# Side-chain changes in a nanobody against adenosylmethionine decarboxylase

The target is adenosylmethionine decarboxylase from Bacillaceae.

Target sequence: MEINGHHMVVDAFSCNPSVLNDIQRLEELLLQITKTLHMEVLHTHFHQFHPEGITGVIVLGTSHFSIHTWPEEGYAALDLYTCGDGNPMTEITTLLEGLESNYANVYYLPRGEKQKQQISSTILDTRKDEGGETNVE

Starting nanobody sequence: QVQLQESGGGLVQAGGSLRLSCAASGTTVSNYLMGWYRQAPGKERELVAGIFNDGFTFYADSVKSRFTISRDNAKNTVYLQMNSLKPEDTAVYYCAAHNFGRNASDYWGQGTQVTVSS

The predicted pose of the binder on its target:
Amino acid sequence: MEINGHHMVVDAFSCNPSVLNDIQRLEELLLQITKTLHMEVLHTHFHQFHPEGITGVIVLGTSHFSIHTWPEEGYAALDLYTCGDGNPMTEITTLLEGLESNYANVYYLPRGEKQKQQISSTILDTRKDEGGETNVE
Amino acid sequence: QVQLQESGGGLVQAGGSLRLSCAASGTTVSNYLMGWYRQAPGKERELVAGIFNDGFTFYADSVKSRFTISRDNAKNTVYLQMNSLKPEDTAVYYCAAHNFGRNASDYWGQGTQVTVSS
Repeated sequence: MEINGHHMVVDAFSCNPSVLNDIQRLEELLLQITKTLHMEVLHTHFHQFHPEGITGVIVLGTSHFSIHTWPEEGYAALDLYTCGDGNPMTEITTLLEGLESNYANVYYLPRGEKQKQQISSTILDTRKDEGGETNVE
Repeated sequence: QVQLQESGGGLVQAGGSLRLSCAASGTTVSNYLMGWYRQAPGKERELVAGIFNDGFTFYADSVKSRFTISRDNAKNTVYLQMNSLKPEDTAVYYCAAHNFGRNASDYWGQGTQVTVSS
């Protein structure tokens, strides 16, 4: 069993508030991602807070997938750690499409290396118009 | 109107190399998360390489160290350098420009066939 892995951490902004407060849709989205990565699901737990907000965790074979949402802010904090095969970065598009997020901070950390590792960070921002027009001050 | 046109596919022997190109018109490739996907017969389309707006790249484990995605902003073109090709790499390869959020549309090329013979 390989101890090397991938850790994707995402701050998703401008998410659809209805999605962020829909426990069934969030569980389905995260499970779809784990299936595409061929991860073994061991256990899931999703908790609905009052008045809103969800915390979810999927326990995977030597791995995990977690989410925390603030629907009123349009914000979700996620992390997906995979050990062995499967790079969660290949699921970033499915994730952001499912959350309807067009602005995200994405962090990547290789795991299991004894030498120091560089944390990569990037901003995905697709709020720009295709026609070149923007009406923000 | 955004258009993506792939080229560079073909027939190659195992162990060989190909370079795919994705030329864009109607937009600027550096405004998107650009991806290379592939779809083999009877399989789902899979993302094999991506490049973020700021140039950060990532790869599926199945192609890591053999494939390299790159971008030439002056030519408005994204590339996929494919080395040490295996028969398992046989697929139609698609370039995509990902746009997210409200009214978002992804843009896809028509695909280019890559066939790796043993």

All structures and binding effects described here are predicted by computation, not measured in a laboratory.

## Step 1: Gly52, Gly53 and Arg59

With glycine in place of both Phe52 and Asn53, and arginine in place of Tyr59, the binder is predicted to form the complex far less readily. The starting design remains the reference, the best design so far, on which each step builds.

The binder's Phe52 lies against target Met89, Ile92, Val106, Thr122 and Leu124. Glycine would leave this largely nonpolar patch uncovered, a plausible cost, although the variant cannot be placed reliably on the target.

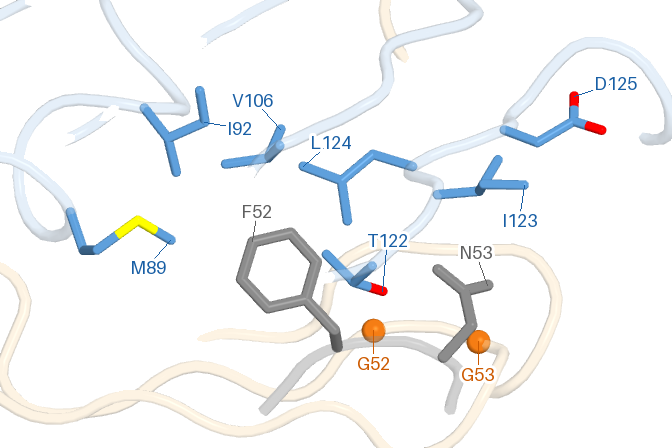
Glycine in place of Phe52 and Asn53 near target Met89, Ile92 and Leu124, with old side chains gray, new ones orange and target residues blue. Each close-up shows one of several predicted models, with close polar atoms joined by dashes; the text counts only contacts that most of the models share.

## Step 2: Thr56, Gln100 and Arg107

In the variant with threonine in place of Phe56, glutamine in place of Phe100 and arginine in place of Tyr107, the binder's predicted hold is far weaker.

The binder sits differently. Its Phe56 covered target Met89, Ser120 and Thr122, whereas Thr56 meets target Tyr108 and hydrogen-bonds to Ser120. Its Phe100 rested on target Thr93, Leu96, Glu97, Asn102 and Leu124, whereas Gln100 only grazes Ser121 through Ile123. Position 107 makes no lasting contact either way, so the lost rings are the likelier cause.

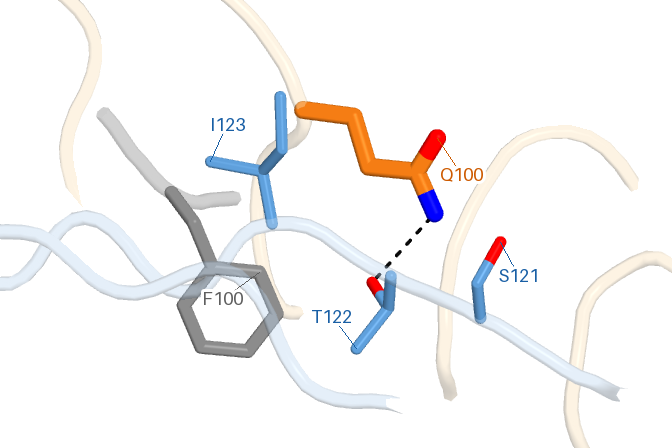
Glutamine in place of Phe100 near target Ser121, Thr122 and Ile123, with the old binder laid onto the new pose.

## Step 3: Phe33, Val100 and Asp101

With phenylalanine in place of Leu33, valine in place of Phe100 and aspartate in place of Gly101, modelled binding moves far below the reference.

The binder's Leu33 fits against target Thr93 and Leu124, which its Phe100 also touches. A ring at 33 may crowd this shared surface while valine underfills it, but no dependable structure confirms this.

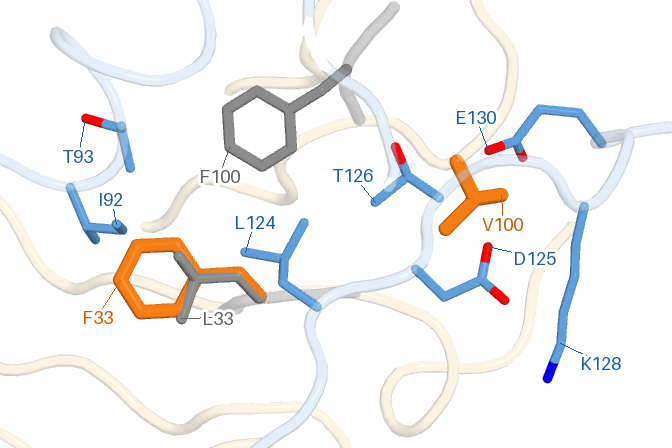
Valine in place of Phe100 and phenylalanine in place of Leu33, overlaid on the reference pose near target Thr93 and Leu124.

## Step 4: Tyr52, Tyr58 and Pro100

With tyrosine in place of both Phe52 and Phe58, and proline in place of Phe100, the complex is expected to form far less readily.

In the reference, binder Phe58 rests on target Met89 and Thr90, and the backbone of binder Phe100 hydrogen-bonds to target Thr126. The new geometry is uncertain. Added hydroxyls may be costly to bury, and proline both removes an aromatic ring and constrains the backbone.

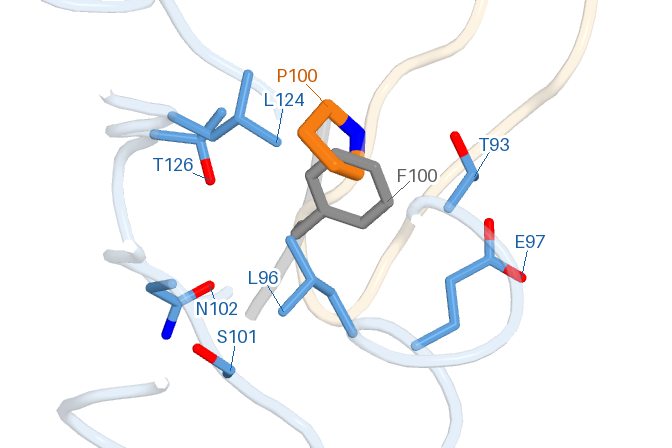
Proline in place of Phe100 near target Thr93, Leu96 and Thr126.

## Step 5: Glu53 and Asn59

With glutamate in place of Asn53 and asparagine in place of Tyr59, the binder's computed hold is far weaker.

Binder Asn53 brushes target Ile123 through Asp125, while binder Tyr59 makes a backbone hydrogen bond to target Asn87. Glutamate might be repelled by Asp125, but the variant has no settled placement, and these modest contacts do not readily explain so large a loss.

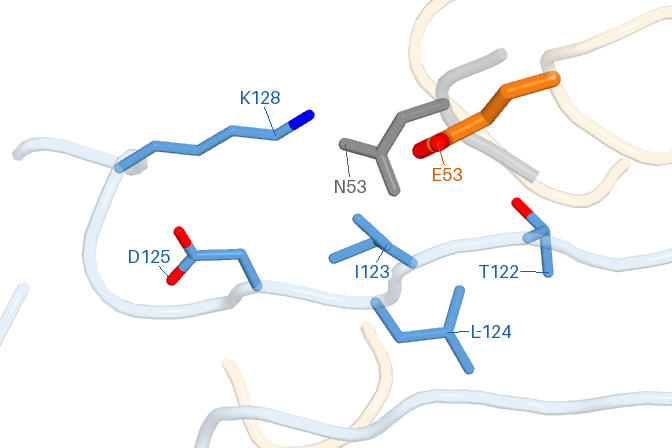
Glutamate in place of Asn53 near target Ile123, Leu124 and Asp125.

## Step 6: Ser32 and Leu100

With serine in place of Tyr32 and leucine in place of Phe100, predicted binding moves sharply downward.

No reliable complex emerges. Because binder Tyr32 has no persistent target contact in the reference, suspicion falls on leucine, which is hydrophobic but lacks a broad, flat face. Tyr32 could still matter by supporting its own loop.

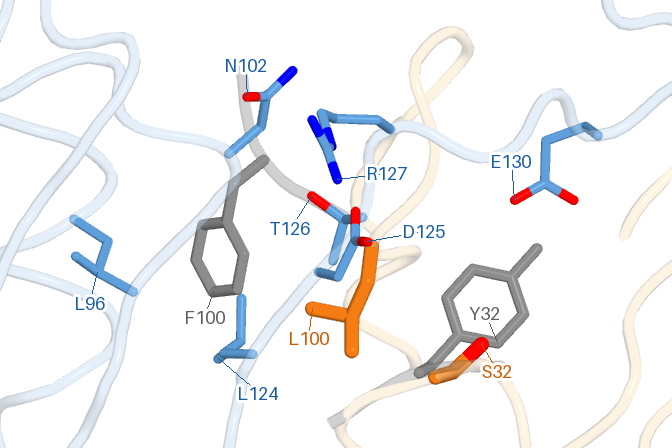
Leucine in place of Phe100 and serine in place of Tyr32, overlaid on the reference pose near target Leu96, Leu124 and Glu130.

## Step 7: Ile53 and Arg99

With isoleucine in place of Asn53 and arginine in place of Asn99, the modelled complex forms far less readily.

Binder Asn99 hydrogen-bonds to target Thr126. Arginine may be too long to preserve that bond, and isoleucine offers no polar group to the nearby target Asp125. The new contacts are unresolved, so either change could contribute.

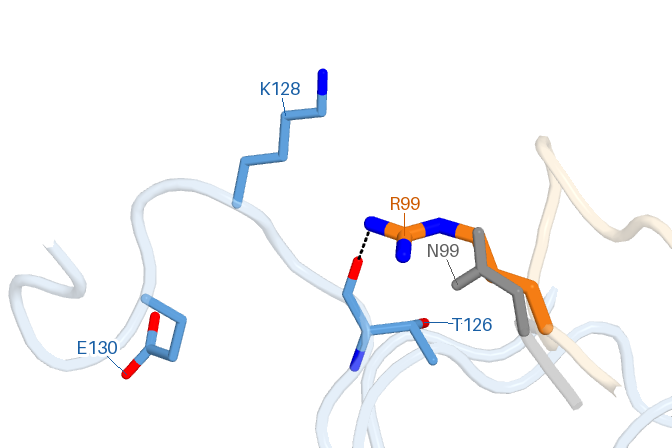
Arginine in place of Asn99 near target Thr126, Lys128 and Glu130.

## Step 8: Phe32, Glu54 and Leu58

In the variant with phenylalanine in place of Tyr32, glutamate in place of Asp54 and leucine in place of Phe58, the predicted hold is far weaker.

Although each change looks conservative, the binder finds no clear position. Glutamate may overreach the hydrogen bond from binder Asp54 to target Thr122, and leucine may cover target Met89 and Thr90 less fully.

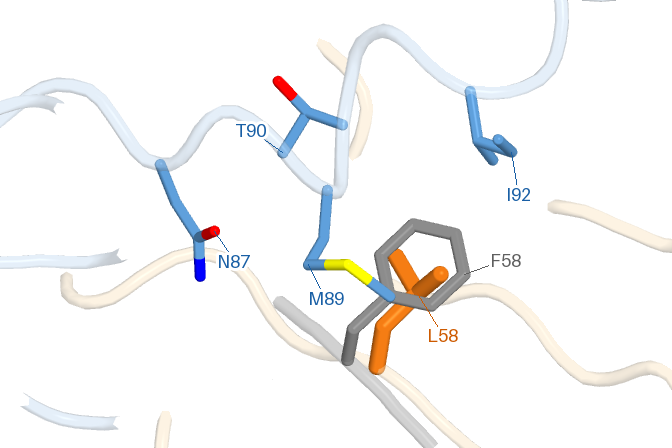
Leucine in place of Phe58 near target Met89, Thr90 and Ile92.

## Step 9: Leu32, Phe98 and Trp100

With leucine in place of Tyr32, phenylalanine in place of His98 and tryptophan in place of Phe100, computed binding drops far below the reference.

Binder His98 and Phe100 both lean on Thr93 in a target helix. Enlarging both rings may overcrowd that surface, though the variant's arrangement is too uncertain to tell.

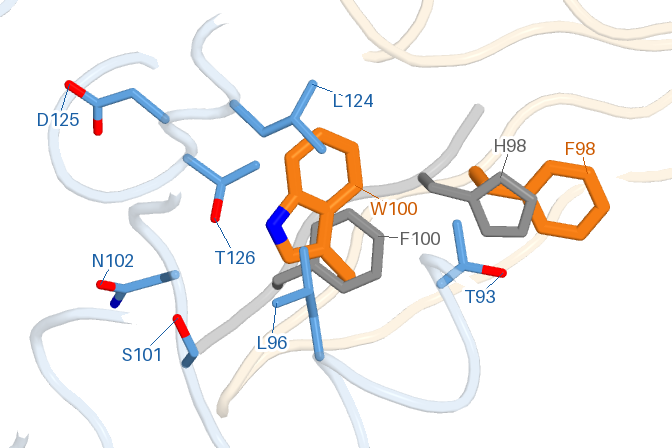
Tryptophan in place of Phe100 and phenylalanine in place of His98 near target Thr93, Leu96 and Leu124.

## Step 10: Gln32, Glu33 and Leu100

With glutamine in place of Tyr32, glutamate in place of Leu33 and leucine in place of Phe100, the complex is predicted to form far less readily.

Binder Gln32 skims target Asp129, and Glu33 hydrogen-bonds to target Thr93 while still touching Leu124. Binder Leu100 loses the ring's contact with target Thr93 and the backbone bond to Thr126, although binder Gly101 gains a backbone bond to target Ser101. The new bonds apparently cannot repay the lost packing and the placement of a charge against Leu124.

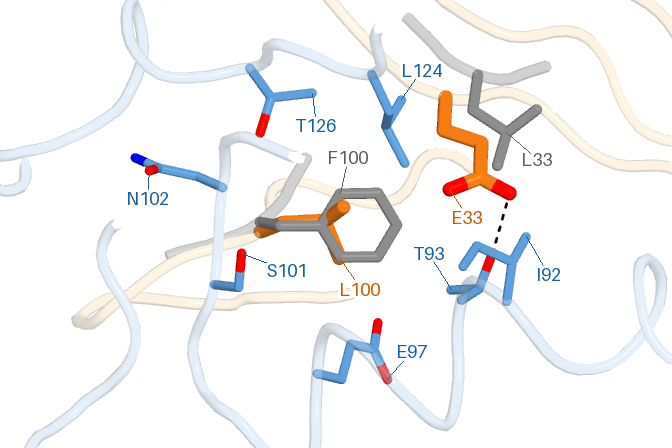
Leucine in place of Phe100 and glutamate in place of Leu33 near target Thr93, Glu97 and Leu124.

## Step 11: Pro102, Ala105 and Arg106

With proline in place of Arg102, alanine in place of Ser105 and arginine in place of Asp106, the binder's predicted hold is stronger. All three changes enter the reference.

Binder Asp106 sat near target Glu97, negative beside negative. Arg106 instead lies along Glu97, forms a salt bridge with it and hydrogen-bonds to target Thr94. Binder Pro102 only grazes target Glu100, Ala105 makes no lasting contact, and Phe100 loses its backbone bond to target Thr126. Charge reversal is the likeliest benefit, but no variant isolates it.

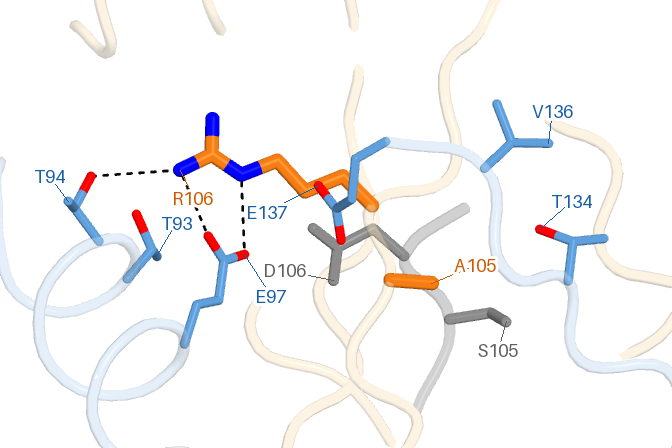
Arginine in place of Asp106 and alanine in place of Ser105, with target Thr93, Thr94 and Glu97.

## Step 12: Leu52, Phe59 and Tyr99

With leucine in place of Phe52, phenylalanine in place of Tyr59 and tyrosine in place of Asn99, modelled binding falls steeply from the new reference.

The variant yields no trustworthy structure. Leucine may fail to span the target patch from Met89 to Leu124, and tyrosine adds bulk where binder Asn99 only brushed target Thr126.

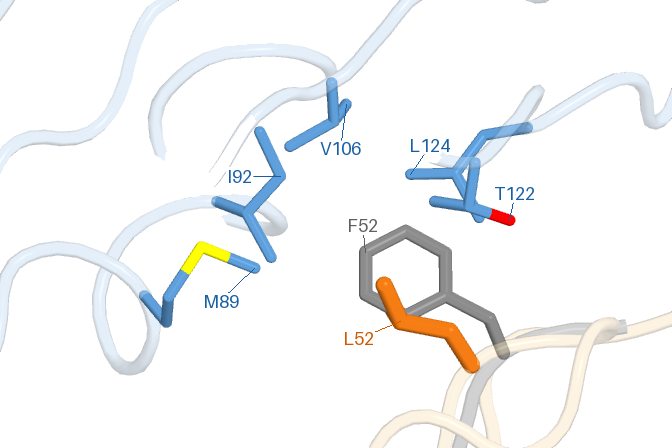
Leucine in place of Phe52 near target Met89, Ile92, Val106, Thr122 and Leu124.

## Step 13: Gln53 and Leu59

With glutamine in place of Asn53 and leucine in place of Tyr59, the complex is predicted to form more readily. Both changes join the reference.

Where binder Asn53 made only glancing contact, Gln53 rests against target Asp125 and hydrogen-bonds to its backbone. Binder Leu59 keeps the backbone bond to target Asn87, and binder Asn99 and Phe100 regain their bonds to target Thr126. Glutamine plausibly supplies reach without the charge of the glutamate in step 5, though Leu59 may share the credit.

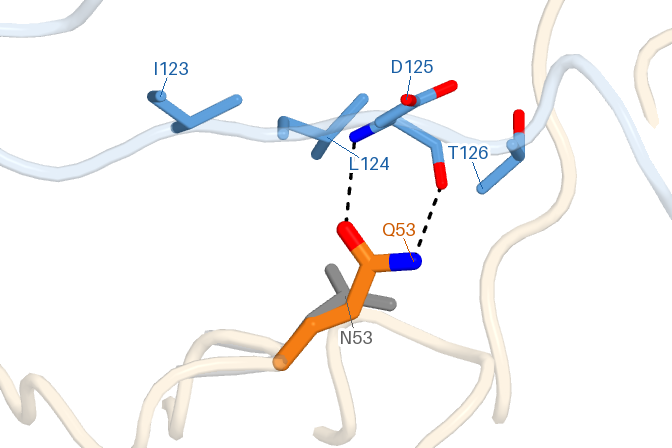
Glutamine in place of Asn53 near target Leu124, Asp125 and Thr126.

## Step 14: Asn53 and Ile56

In the variant with asparagine in place of Gln53 and isoleucine in place of Phe56, the computed hold is far weaker.

Binder Asn53 gives up the bond to target Asp125, and Ile56 keeps target Thr122 but loses Met89 and Ser120. Binder Phe52 also parts from target Ile92, while Tyr32 gains contact with target Asp129. Earlier references accommodate Asn53, which suggests that the missing ring accounts for much of the loss.

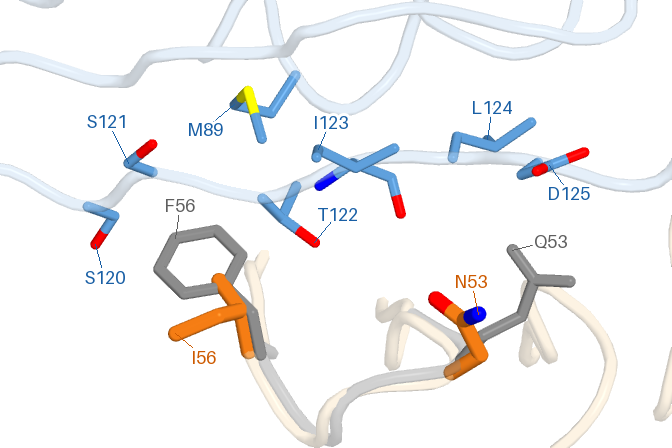
Isoleucine in place of Phe56 and asparagine in place of Gln53 near target Met89, Ser120, Thr122 and Asp125.

## Step 15: Ile58, Tyr100 and Tyr101

With isoleucine in place of Phe58 and tyrosine in place of both Phe100 and Gly101, predicted binding moves far downward.

Binder Phe58 covers target Met89, Thr90 and Ile92 in the reference. Isoleucine may cover them poorly, and the tyrosines may crowd the loop near target Asn102. Without a dependable placement, the cause stays open.

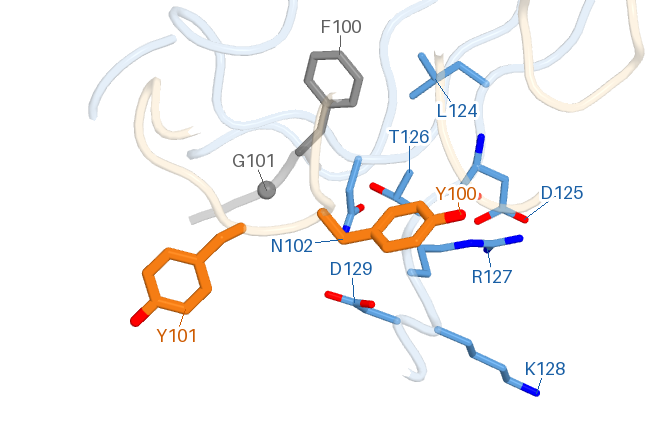
Tyrosine in place of Phe100 and Gly101, overlaid on the reference pose near target Asn102, Leu124 and Thr126.

## The final design

The best design is that of step 13, carrying Gln53, Leu59, Pro102, Ala105 and Arg106. It is predicted to bind far better than the start, through a confidently modelled interface.

Final sequence: QVQLQESGGGLVQAGGSLRLSCAASGTTVSNYLMGWYRQAPGKERELVAGIFQDGFTFLADSVKSRFTISRDNAKNTVYLQMNSLKPEDTAVYYCAAHNFGPNAARYWGQGTQVTVSS

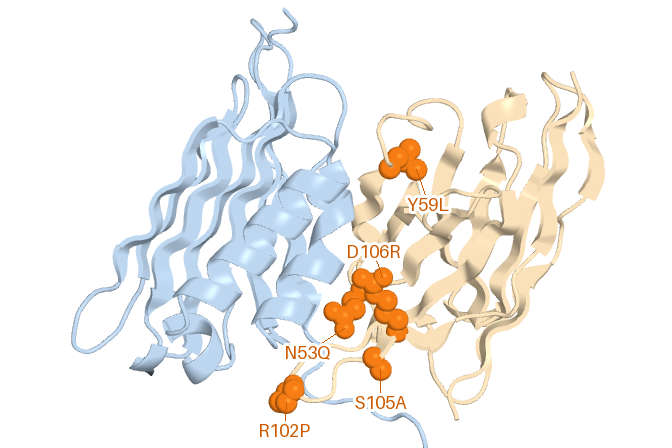
The whole final complex, with the target pale blue, the binder pale orange and side chains that differ from the start as orange spheres.

## What this target wants from a binder

The predictions favor a hydrophobic center. Binder phenylalanines at 52, 56 and 58 gather around target Met89, while binder Leu33 and Phe100 cover target Thr93 and Leu124. Every variant that replaces one of these fares far worse, though always alongside other changes.

Around that center they favor matched polar groups: arginine at binder position 106 opposite target Glu97, and neutral glutamine at 53 reaching the backbone of target Asp125. Binder Asp54 and Asn99 supply short hydrogen-bonding side chains for target Thr122 and Thr126. In the final model, binder Thr28 and Asn31 also bond to target Glu130, Tyr32 and Asn99 to target Asp129, and Asp61 to target His6. Binder position 59 bonds through its backbone and accepts leucine.

The predictions argue against shrinking, enlarging or hydroxylating the central rings, trading nonpolar packing for a hydrogen bond, and placing acidic side chains beside target Glu97, Leu124 or Asp125.